# Mutating an antibody Fv against a histidine kinase domain

The target is a signal transduction histidine kinase dimerisation/phosphoacceptor domain-containing protein from Acidobacteriaceae.

Target sequence: MRENTPSSTSLSAIPSEHAQQIRHLAHDLSNALEVILQTSYLLGTQPLDENGRQWHEMLDKGVQQAAGINQQLREYLRRHC

Starting antibody Fv, numbered sequentially along each chain: VH: QVQLQQPGAELVMPGASVKLSCKASGYPFTLYSIHWVKQRPGEGLEWIGEIDMDKGNTNDNQKFKGKATLTVDKSSSTAYMQLSSLTSEDSAVYYCARRKGYFSDDRALAYWGQGTSVTVSS VL: DIQMTQSPSSLSASLGGKVTITCKASQDVDFQLAWYQHKPGKGPRLLIHYADILQPGIPSRFSGSGSGRDYSFSISNLEPVDIATYYCLQSGYGYTFGAGTKLELK

A model of the two together, with the target as the first chain:
């Protein structure tokens, strides 16, 4: 019997089938954030009162924060596969 | 719906310059770069470069340095590519394109203009 | 600058058959790999993006796979409309097309 000793998998690698599913879920989240980004941009081109401008800014910041967390998820996945 | 409008054809003289246009509509155009792609008859696709539609910054293929210059007119939502010192090697179809999504995991070029056929007379 | 090696440069296959095209990047492009169909007189058509995700409206007989530097694209149940040139595109570091694969029917 011949054995290969994996050197890097001792770091609790995510099984490849689960890594692929998580990668696709992260991509789906990016697609959802894309819709939110585009609609937030379009909303911001409309006449808005002061509350509307504040809510638009909060929405845009929220989308950017969610995208940042999703990027961290993709980086985490990359490190543990 | 995303649209990238290009003129159909240009006939130009050797040694001259031509300025190709790509008018963007149907989306928040300042969020996405416009990319340019060359295709000679019987040859493959070549990426020329991209331009930021908001700031005008470019990322260019070194092969086309001195040949292609990318600019933007933000007021008309139009990207331009000027080809200089034209030769028969520049006879090709030139496409403009936009990537599928804004976020980094969706960088494929999903939306394409119909292409401008440039013919450099011999 | 990333180089893309696409193989083969041409294919001849039968209706109903299956073909596979490969692209190898000079560096890890982290699934930033797309596949295009290009027919004379038309613009390129995106088929597969993010290595293995089918673009909406594209038949499921088209598929992609791969990771890192090595990517594959397949067409099953070949139809006459599949006669075209196929390209990969890496978008991880700048943008680089493969050289293309001309598909012909026997």

All structures and binding changes here are computed predictions, not measurements.

## Trial 1: Heavy-chain D105E

With heavy-chain D105E, in CDR-H3, the design is expected to bind about as well as the start, which remains the running best. Aspartate hydrogen-bonds to target H27 and S30 and forms a salt bridge with target R74. The longer glutamate only rests against R74, while heavy-chain F103 picks up target V63 and Q64. Those gains and the retained negative charge may offset the lost bonds.

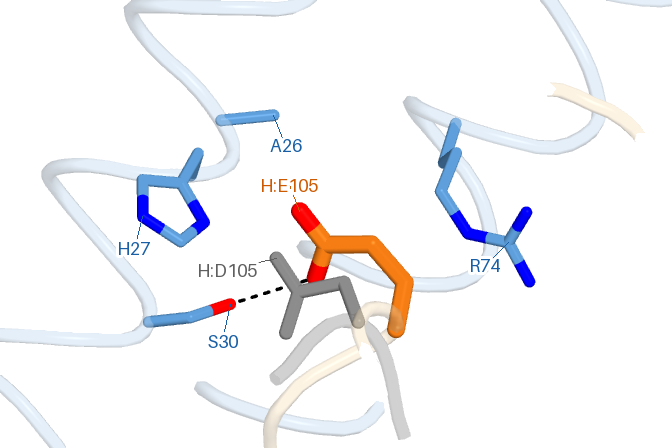
Heavy-chain D105E, with the old side chain in gray, the new one in orange, and target A26, H27, S30 and R74 in blue. Here and below, any dashes link polar atoms that lie close in one sampled model; only those that persist from model to model count as bonds in the text.

## Trial 2: Heavy-chain Y102F/light-chain I53V

Heavy-chain Y102F/light-chain I53V is expected to be a much weaker binder. In the running best, heavy-chain Y102 of CDR-H3 lies against target L37 and bonds through its backbone to target E34, while light-chain I53 of CDR-L2 touches target H24 and H27. The mutant loses only a hydroxyl and a methyl group, yet cannot be placed reliably on the target. Neither mutation can be blamed individually.

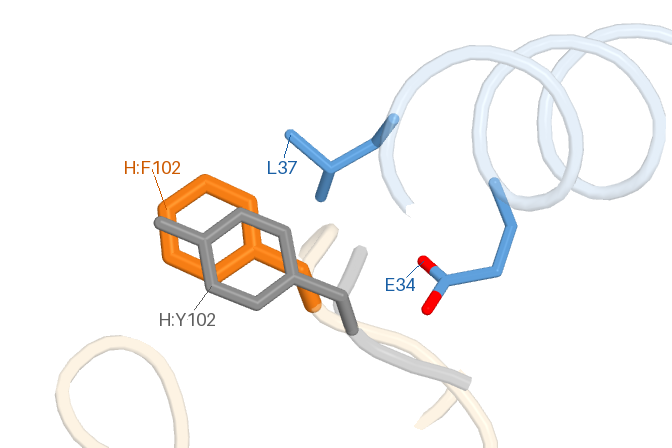
Heavy-chain Y102F with target E34 and L37.

## Trial 3: Light-chain F31M

Light-chain F31M, in CDR-L1, is expected to give a far weaker binder. Phenylalanine lies against target R23, whereas methionine only grazes it. A flat ring probably supports the arginine better than a flexible chain does. Farther away, despite some new contacts, heavy-chain S104 and D105 lose their hydrogen bonds to target Q71 and H27, respectively.

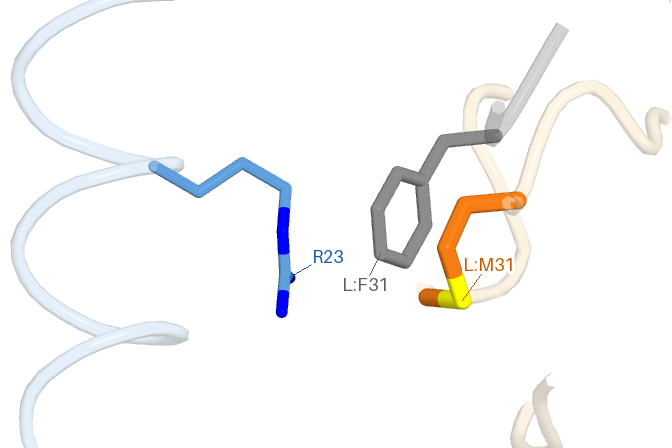
Light-chain F31M beside target R23.

## Trial 4: Heavy-chain R107G

The heavy-chain R107G design is expected to be a stronger binder and becomes the running best. Neither residue at this CDR-H3 position makes lasting contact with the target, so the effect appears indirect, perhaps through loop flexibility or the removal of a positive charge. In heavy-chain CDR-H1, T30 gains a hydrogen bond to target Y41, P28 reaches target L42, and L31 trades target L37 for Q38. Some packing is lost elsewhere.

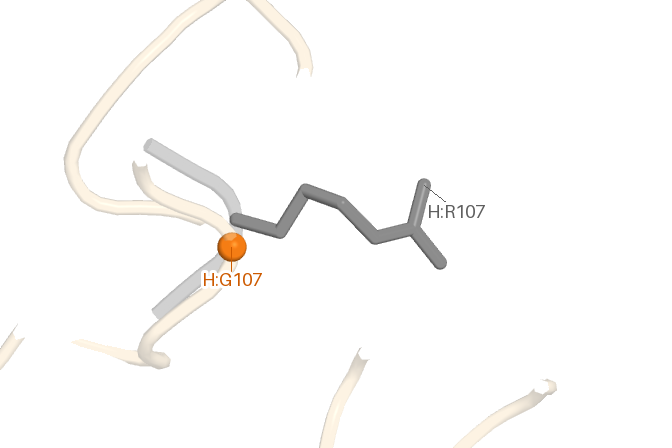
Heavy-chain R107G, with no target residue near enough to draw.

## Trial 5: Heavy-chain L31Y/light-chain I53V

A much weaker binder is expected from heavy-chain L31Y/light-chain I53V. The leucine sits against target Q38 and Y41; tyrosine instead meets target L37 and hydrogen-bonds to target D60. Nearby, heavy-chain P28 loses target Q38 and L42, and heavy-chain T30 loses its bond to target Y41. The light-chain valine keeps target H27 but loses H24. Either a displaced CDR-H1 or poorer histidine packing could be responsible.

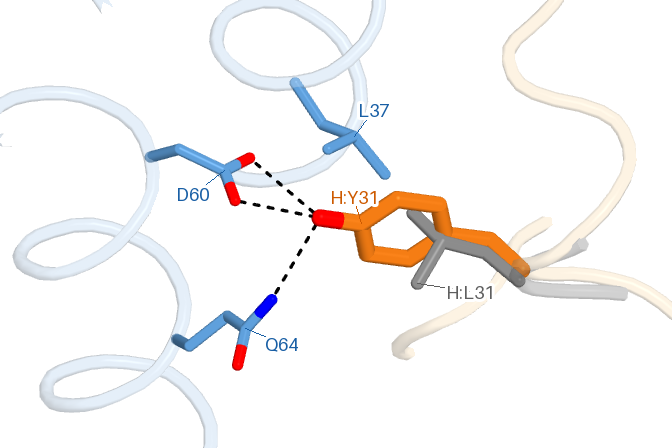
Heavy-chain L31Y with target L37, D60 and Q64, the old binder overlaid on the new pose.

## Trial 6: Heavy-chain Y32R

Heavy-chain Y32R, in CDR-H1, is expected to be a far weaker binder. Tyrosine both packs against and hydrogen-bonds to target E34 and Q38. Arginine replaces this with a salt bridge to E34, and heavy-chain S104 loses its bond to target R74. Pairing opposite charges apparently cannot make up for a ring and hydroxyl that fit this patch of helix.

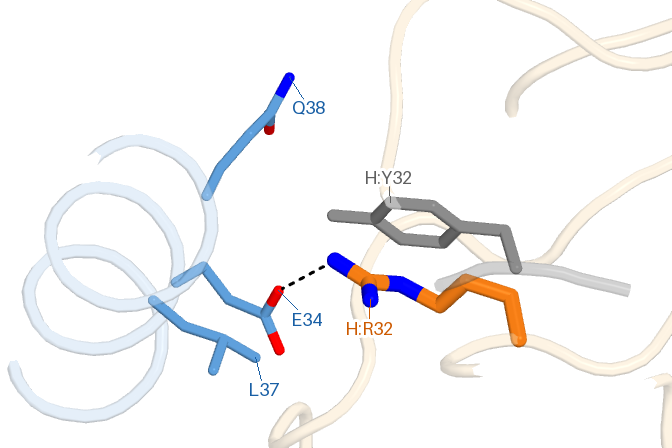
Heavy-chain Y32R with target E34, L37 and Q38.

## Trial 7: Heavy-chain Y32F

With heavy-chain Y32F, the design is expected to be a weaker binder. The ring still touches target Q38, but the hydrogen bonds to target E34 and Q38 disappear, along with the packing against E34. Heavy-chain S104 again loses its bond to target R74. The penalty is milder than with arginine, suggesting that ring and hydroxyl each contribute.

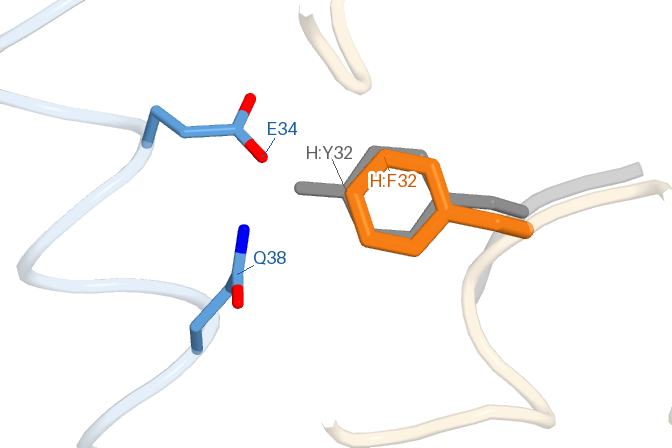
Heavy-chain Y32F with target E34 and Q38.

## Trial 8: Heavy-chain F103L

Heavy-chain F103L, in CDR-H3, is expected to make a much weaker binder. Phenylalanine covers target S30, L33, E34 and A67. Leucine keeps L33 and A67, adds target L37 and bonds through its backbone to E34, but leaves S30. Heavy-chain P28, L31 and S104 also lose contacts with target L42, Q38 and R74, respectively. In this background, the smaller side chain may change how the heavy-chain loops settle.

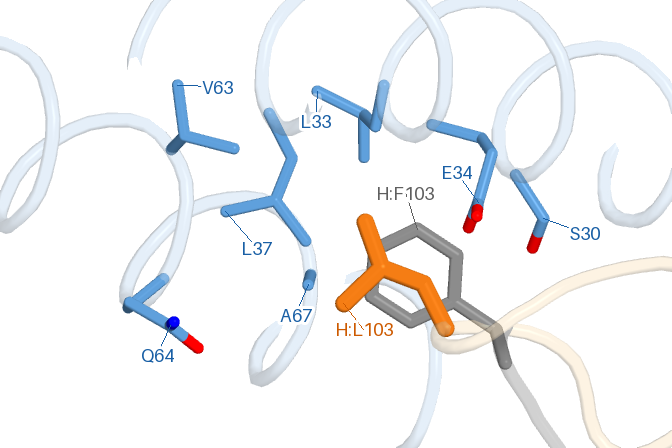
Heavy-chain F103L among target S30, L33, E34, L37, V63, Q64 and A67.

## Trial 9: Heavy-chain G101K

The heavy-chain G101K design is expected to be a far weaker binder. This CDR-H3 glycine only brushes target E34, and lysine finds no stable partner on the target despite that nearby acid. Heavy-chain Y102 loses its backbone hydrogen bond to E34, and heavy-chain P28 loses target Q38 and L42. Glycine probably allows a loop shape or close approach that lysine prevents.

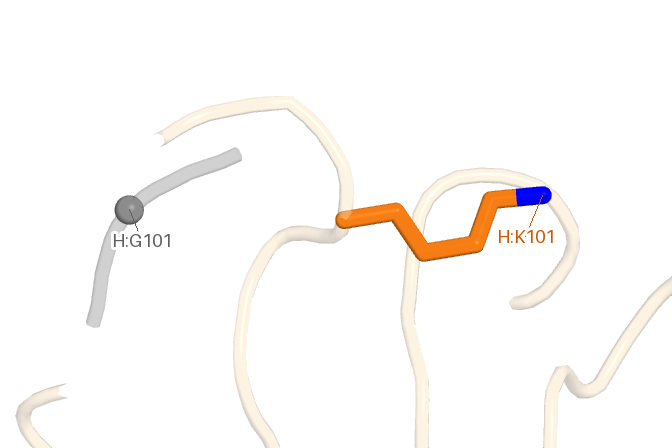
Heavy-chain G101K, with the old binder overlaid on the new pose and no target residue near enough to draw.

## Trial 10: Heavy-chain F103T

Heavy-chain F103T is expected to give a much weaker binder. Phenylalanine spans target S30, L33, E34 and A67, but the threonine variant has no dependable bound structure to compare. A short, polar, branched side chain is plausibly a poor cover for the hydrophobic surface around L33 and A67.

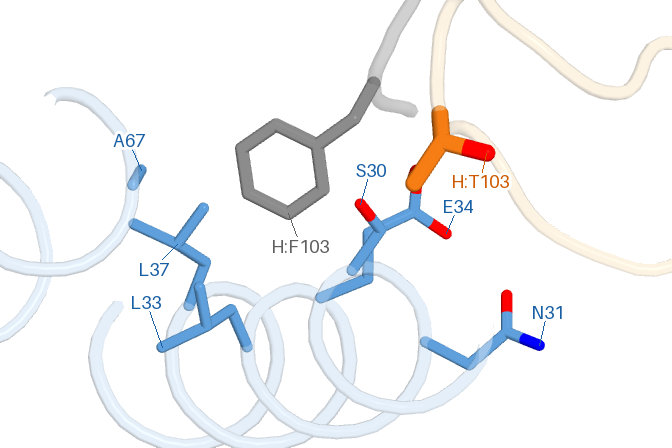
Heavy-chain F103T with target S30, N31, L33, E34, L37 and A67.

## Trial 11: Heavy-chain D105K

Reversing a charge with heavy-chain D105K is expected to produce a far weaker binder. Lysine still touches target R74, but the salt bridge and the hydrogen bonds to target H27 and S30 are gone. Glutamate gives up the same bonds without a clear cost in trial 1, so the likelier problem is a positive charge beside target R74 and R78.

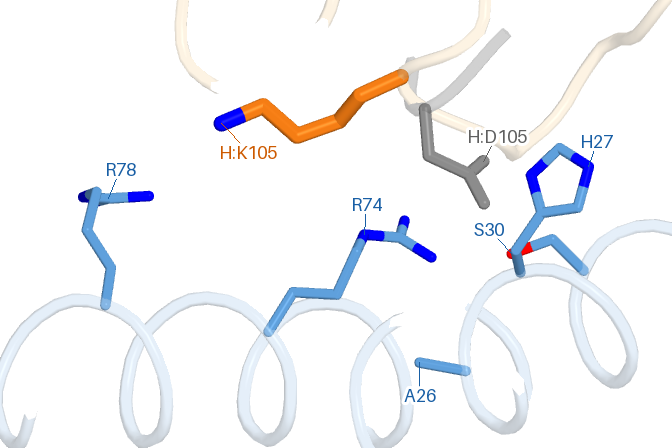
Heavy-chain D105K with target A26, H27, S30, R74 and R78.

## Trial 12: Light-chain F31G

With light-chain F31G, a much weaker binder is expected. Glycine removes the ring that rests against target Q20 and R23, and no trustworthy placement on the target emerges. Together with the methionine result, this suggests that the aromatic surface matters, although glycine may also loosen CDR-L1.

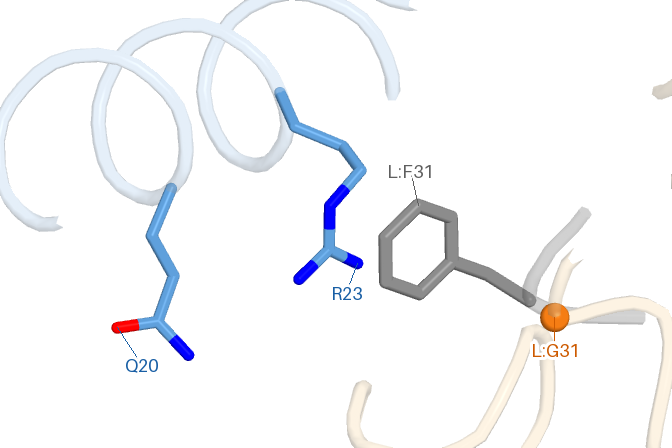
Light-chain F31G with target Q20 and R23.

## Trial 13: Light-chain G92F

Light-chain G92F, in CDR-L3, is expected to give a stronger binder and joins heavy-chain R107G in the running best. Glycine has no lasting target contact, whereas phenylalanine lies against target R78. Arginine's long chain and flat, charged tip both suit an aromatic neighbour, which probably explains the gain. Meanwhile, heavy-chain D106 leaves target H27 and ends up close to the like-charged target E34.

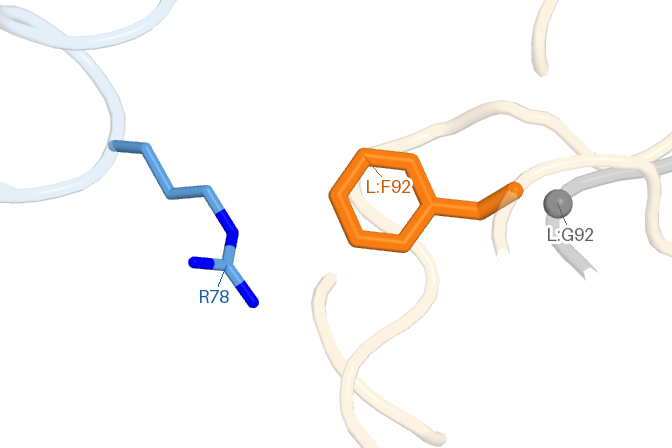
Light-chain G92F beside target R78.

## Trial 14: Heavy-chain T30P/D106N

Heavy-chain T30P/D106N is expected to be a stronger binder, and both mutations enter the running best. In CDR-H1, proline packs against target Y41 in place of threonine's hydrogen bond. In CDR-H3, asparagine removes the negative charge near target E34 and hydrogen-bonds to target N31. Heavy-chain Y32 and D105 also gain packing against target Q38 and H27, respectively. Relief of repulsion is a plausible contributor, but neither mutation is tested alone.

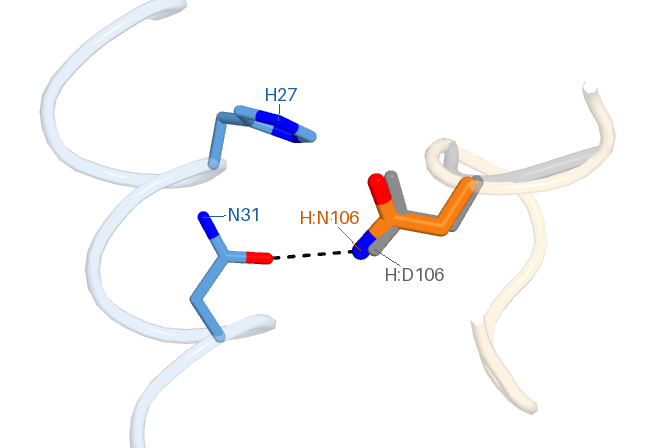
Heavy-chain D106N with target H27 and N31.

## Trial 15: Heavy-chain P28L

Heavy-chain P28L, in CDR-H1, is expected to be a comparable binder, so the running best keeps proline. Leucine retains the contacts with target Q38 and Y41 and extends to target L42. However, heavy-chain Y32 and F103 lose packing against target Q38 and L37, respectively. The gain at the edge may simply cancel the losses nearer the centre.

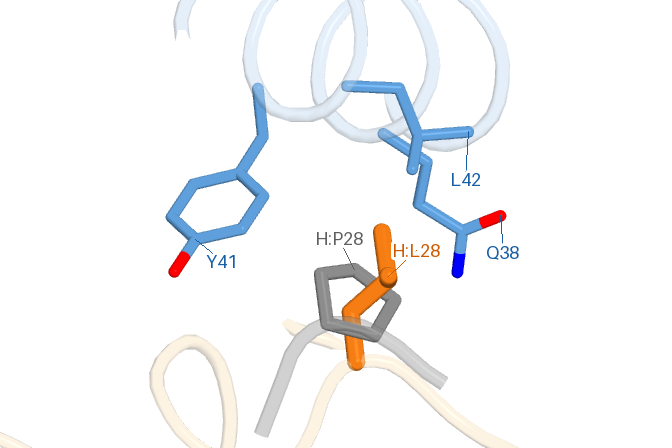
Heavy-chain P28L with target Q38, Y41 and L42.

## Trial 16: Heavy-chain F103L

Made on the current running best, heavy-chain F103L is expected to leave binding about unchanged and is not carried forward. Leucine keeps target S30, L33 and L37, loses target A67, and gains packing and a backbone hydrogen bond with target E34. Heavy-chain N106 gains a bond to E34 as heavy-chain Y32 loses its own.

The same mutation is very costly in trial 8, before light-chain G92F and heavy-chain T30P/D106N are present. Here the retained S30 contact and the bond from the asparagine may compensate. A mutation's effect depends on its background.

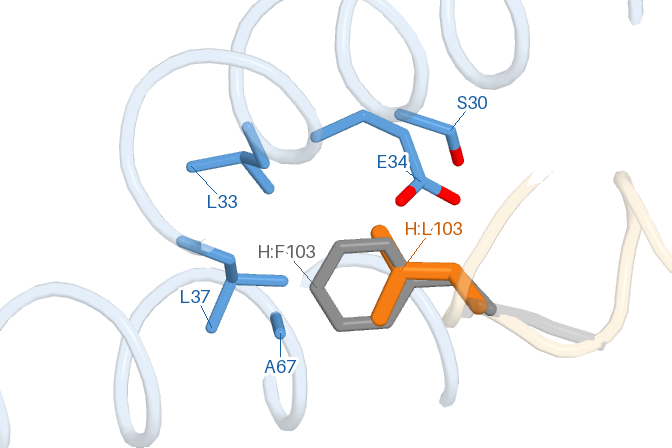
Heavy-chain F103L with target S30, L33, E34, L37 and A67.

## Trial 17: Light-chain F31I/Y50W

The light-chain F31I/Y50W design is expected to be a much weaker binder. Isoleucine keeps target R23 but loses target Q20. In CDR-L2, tyrosine touches target R23 and H27 and makes a backbone hydrogen bond with R23; the bulkier tryptophan leaves R23 and lies against target H27 and R74. Heavy-chain Y32 also loses its bond to target E34. Poorer enclosure of R23 would fit the other light-chain F31 variants, though the two mutations cannot be separated here.

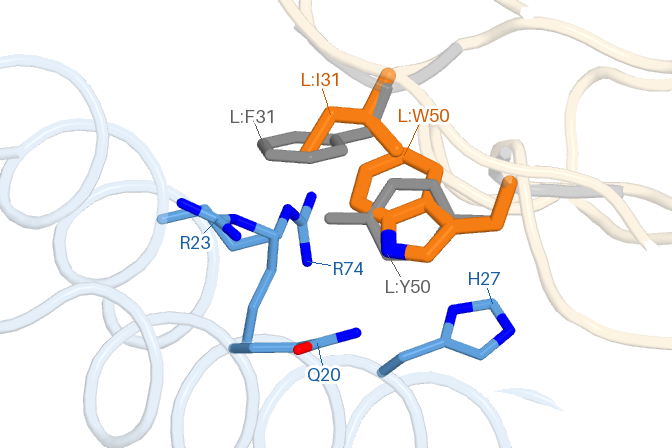
Light-chain F31I/Y50W with target Q20, R23, H27 and R74.

## The overall best design

The overall best comes from trial 14 and carries heavy-chain T30P/D106N/R107G and light-chain G92F. It is expected to be a much stronger binder than the start, and its interface is predicted with confidence.

Final sequence: VH: QVQLQQPGAELVMPGASVKLSCKASGYPFPLYSIHWVKQRPGEGLEWIGEIDMDKGNTNDNQKFKGKATLTVDKSSSTAYMQLSSLTSEDSAVYYCARRKGYFSDNGALAYWGQGTSVTVSS VL: DIQMTQSPSSLSASLGGKVTITCKASQDVDFQLAWYQHKPGKGPRLLIHYADILQPGIPSRFSGSGSGRDYSFSISNLEPVDIATYYCLQSFYGYTFGAGTKLELK

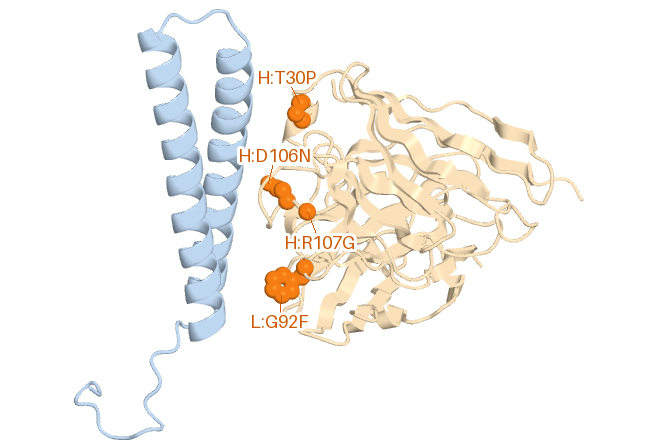
The whole final complex, with the target in pale blue, the binder in pale orange, and side chains that differ from the start as orange spheres.

## What the predictions favor against this target

Heavy-chain CDR-H3 holds the centre of this helical site. The predictions favor a sizeable hydrophobic residue at heavy-chain 103, against target L33 and L37: phenylalanine serves throughout, leucine only in the later background. They also favor an acid at heavy-chain 105 near target R74, and glycine at heavy-chain 101 and 107. Heavy-chain Y102 and S104 supply hydrogen bonds, though neither is tested alone.

In heavy-chain CDR-H1, tyrosine is preferred at 32 for bonding to target E34 and Q38, while proline or leucine at 28 can cover target Y41. Heavy-chain P30, against Y41, and the neutral, polar heavy-chain N106, beside target N31, are favored as a pair.

On the light chain, the predictions favor aromatic rings against arginines: light-chain F31 at target R23, where light-chain Y50 also sits, and light-chain F92 at target R78. They argue against losing the ring at light-chain 31, placing a small polar residue at heavy-chain 103, or introducing positive charge at heavy-chain 32, 101 or 105, even where an acidic target residue lies close by.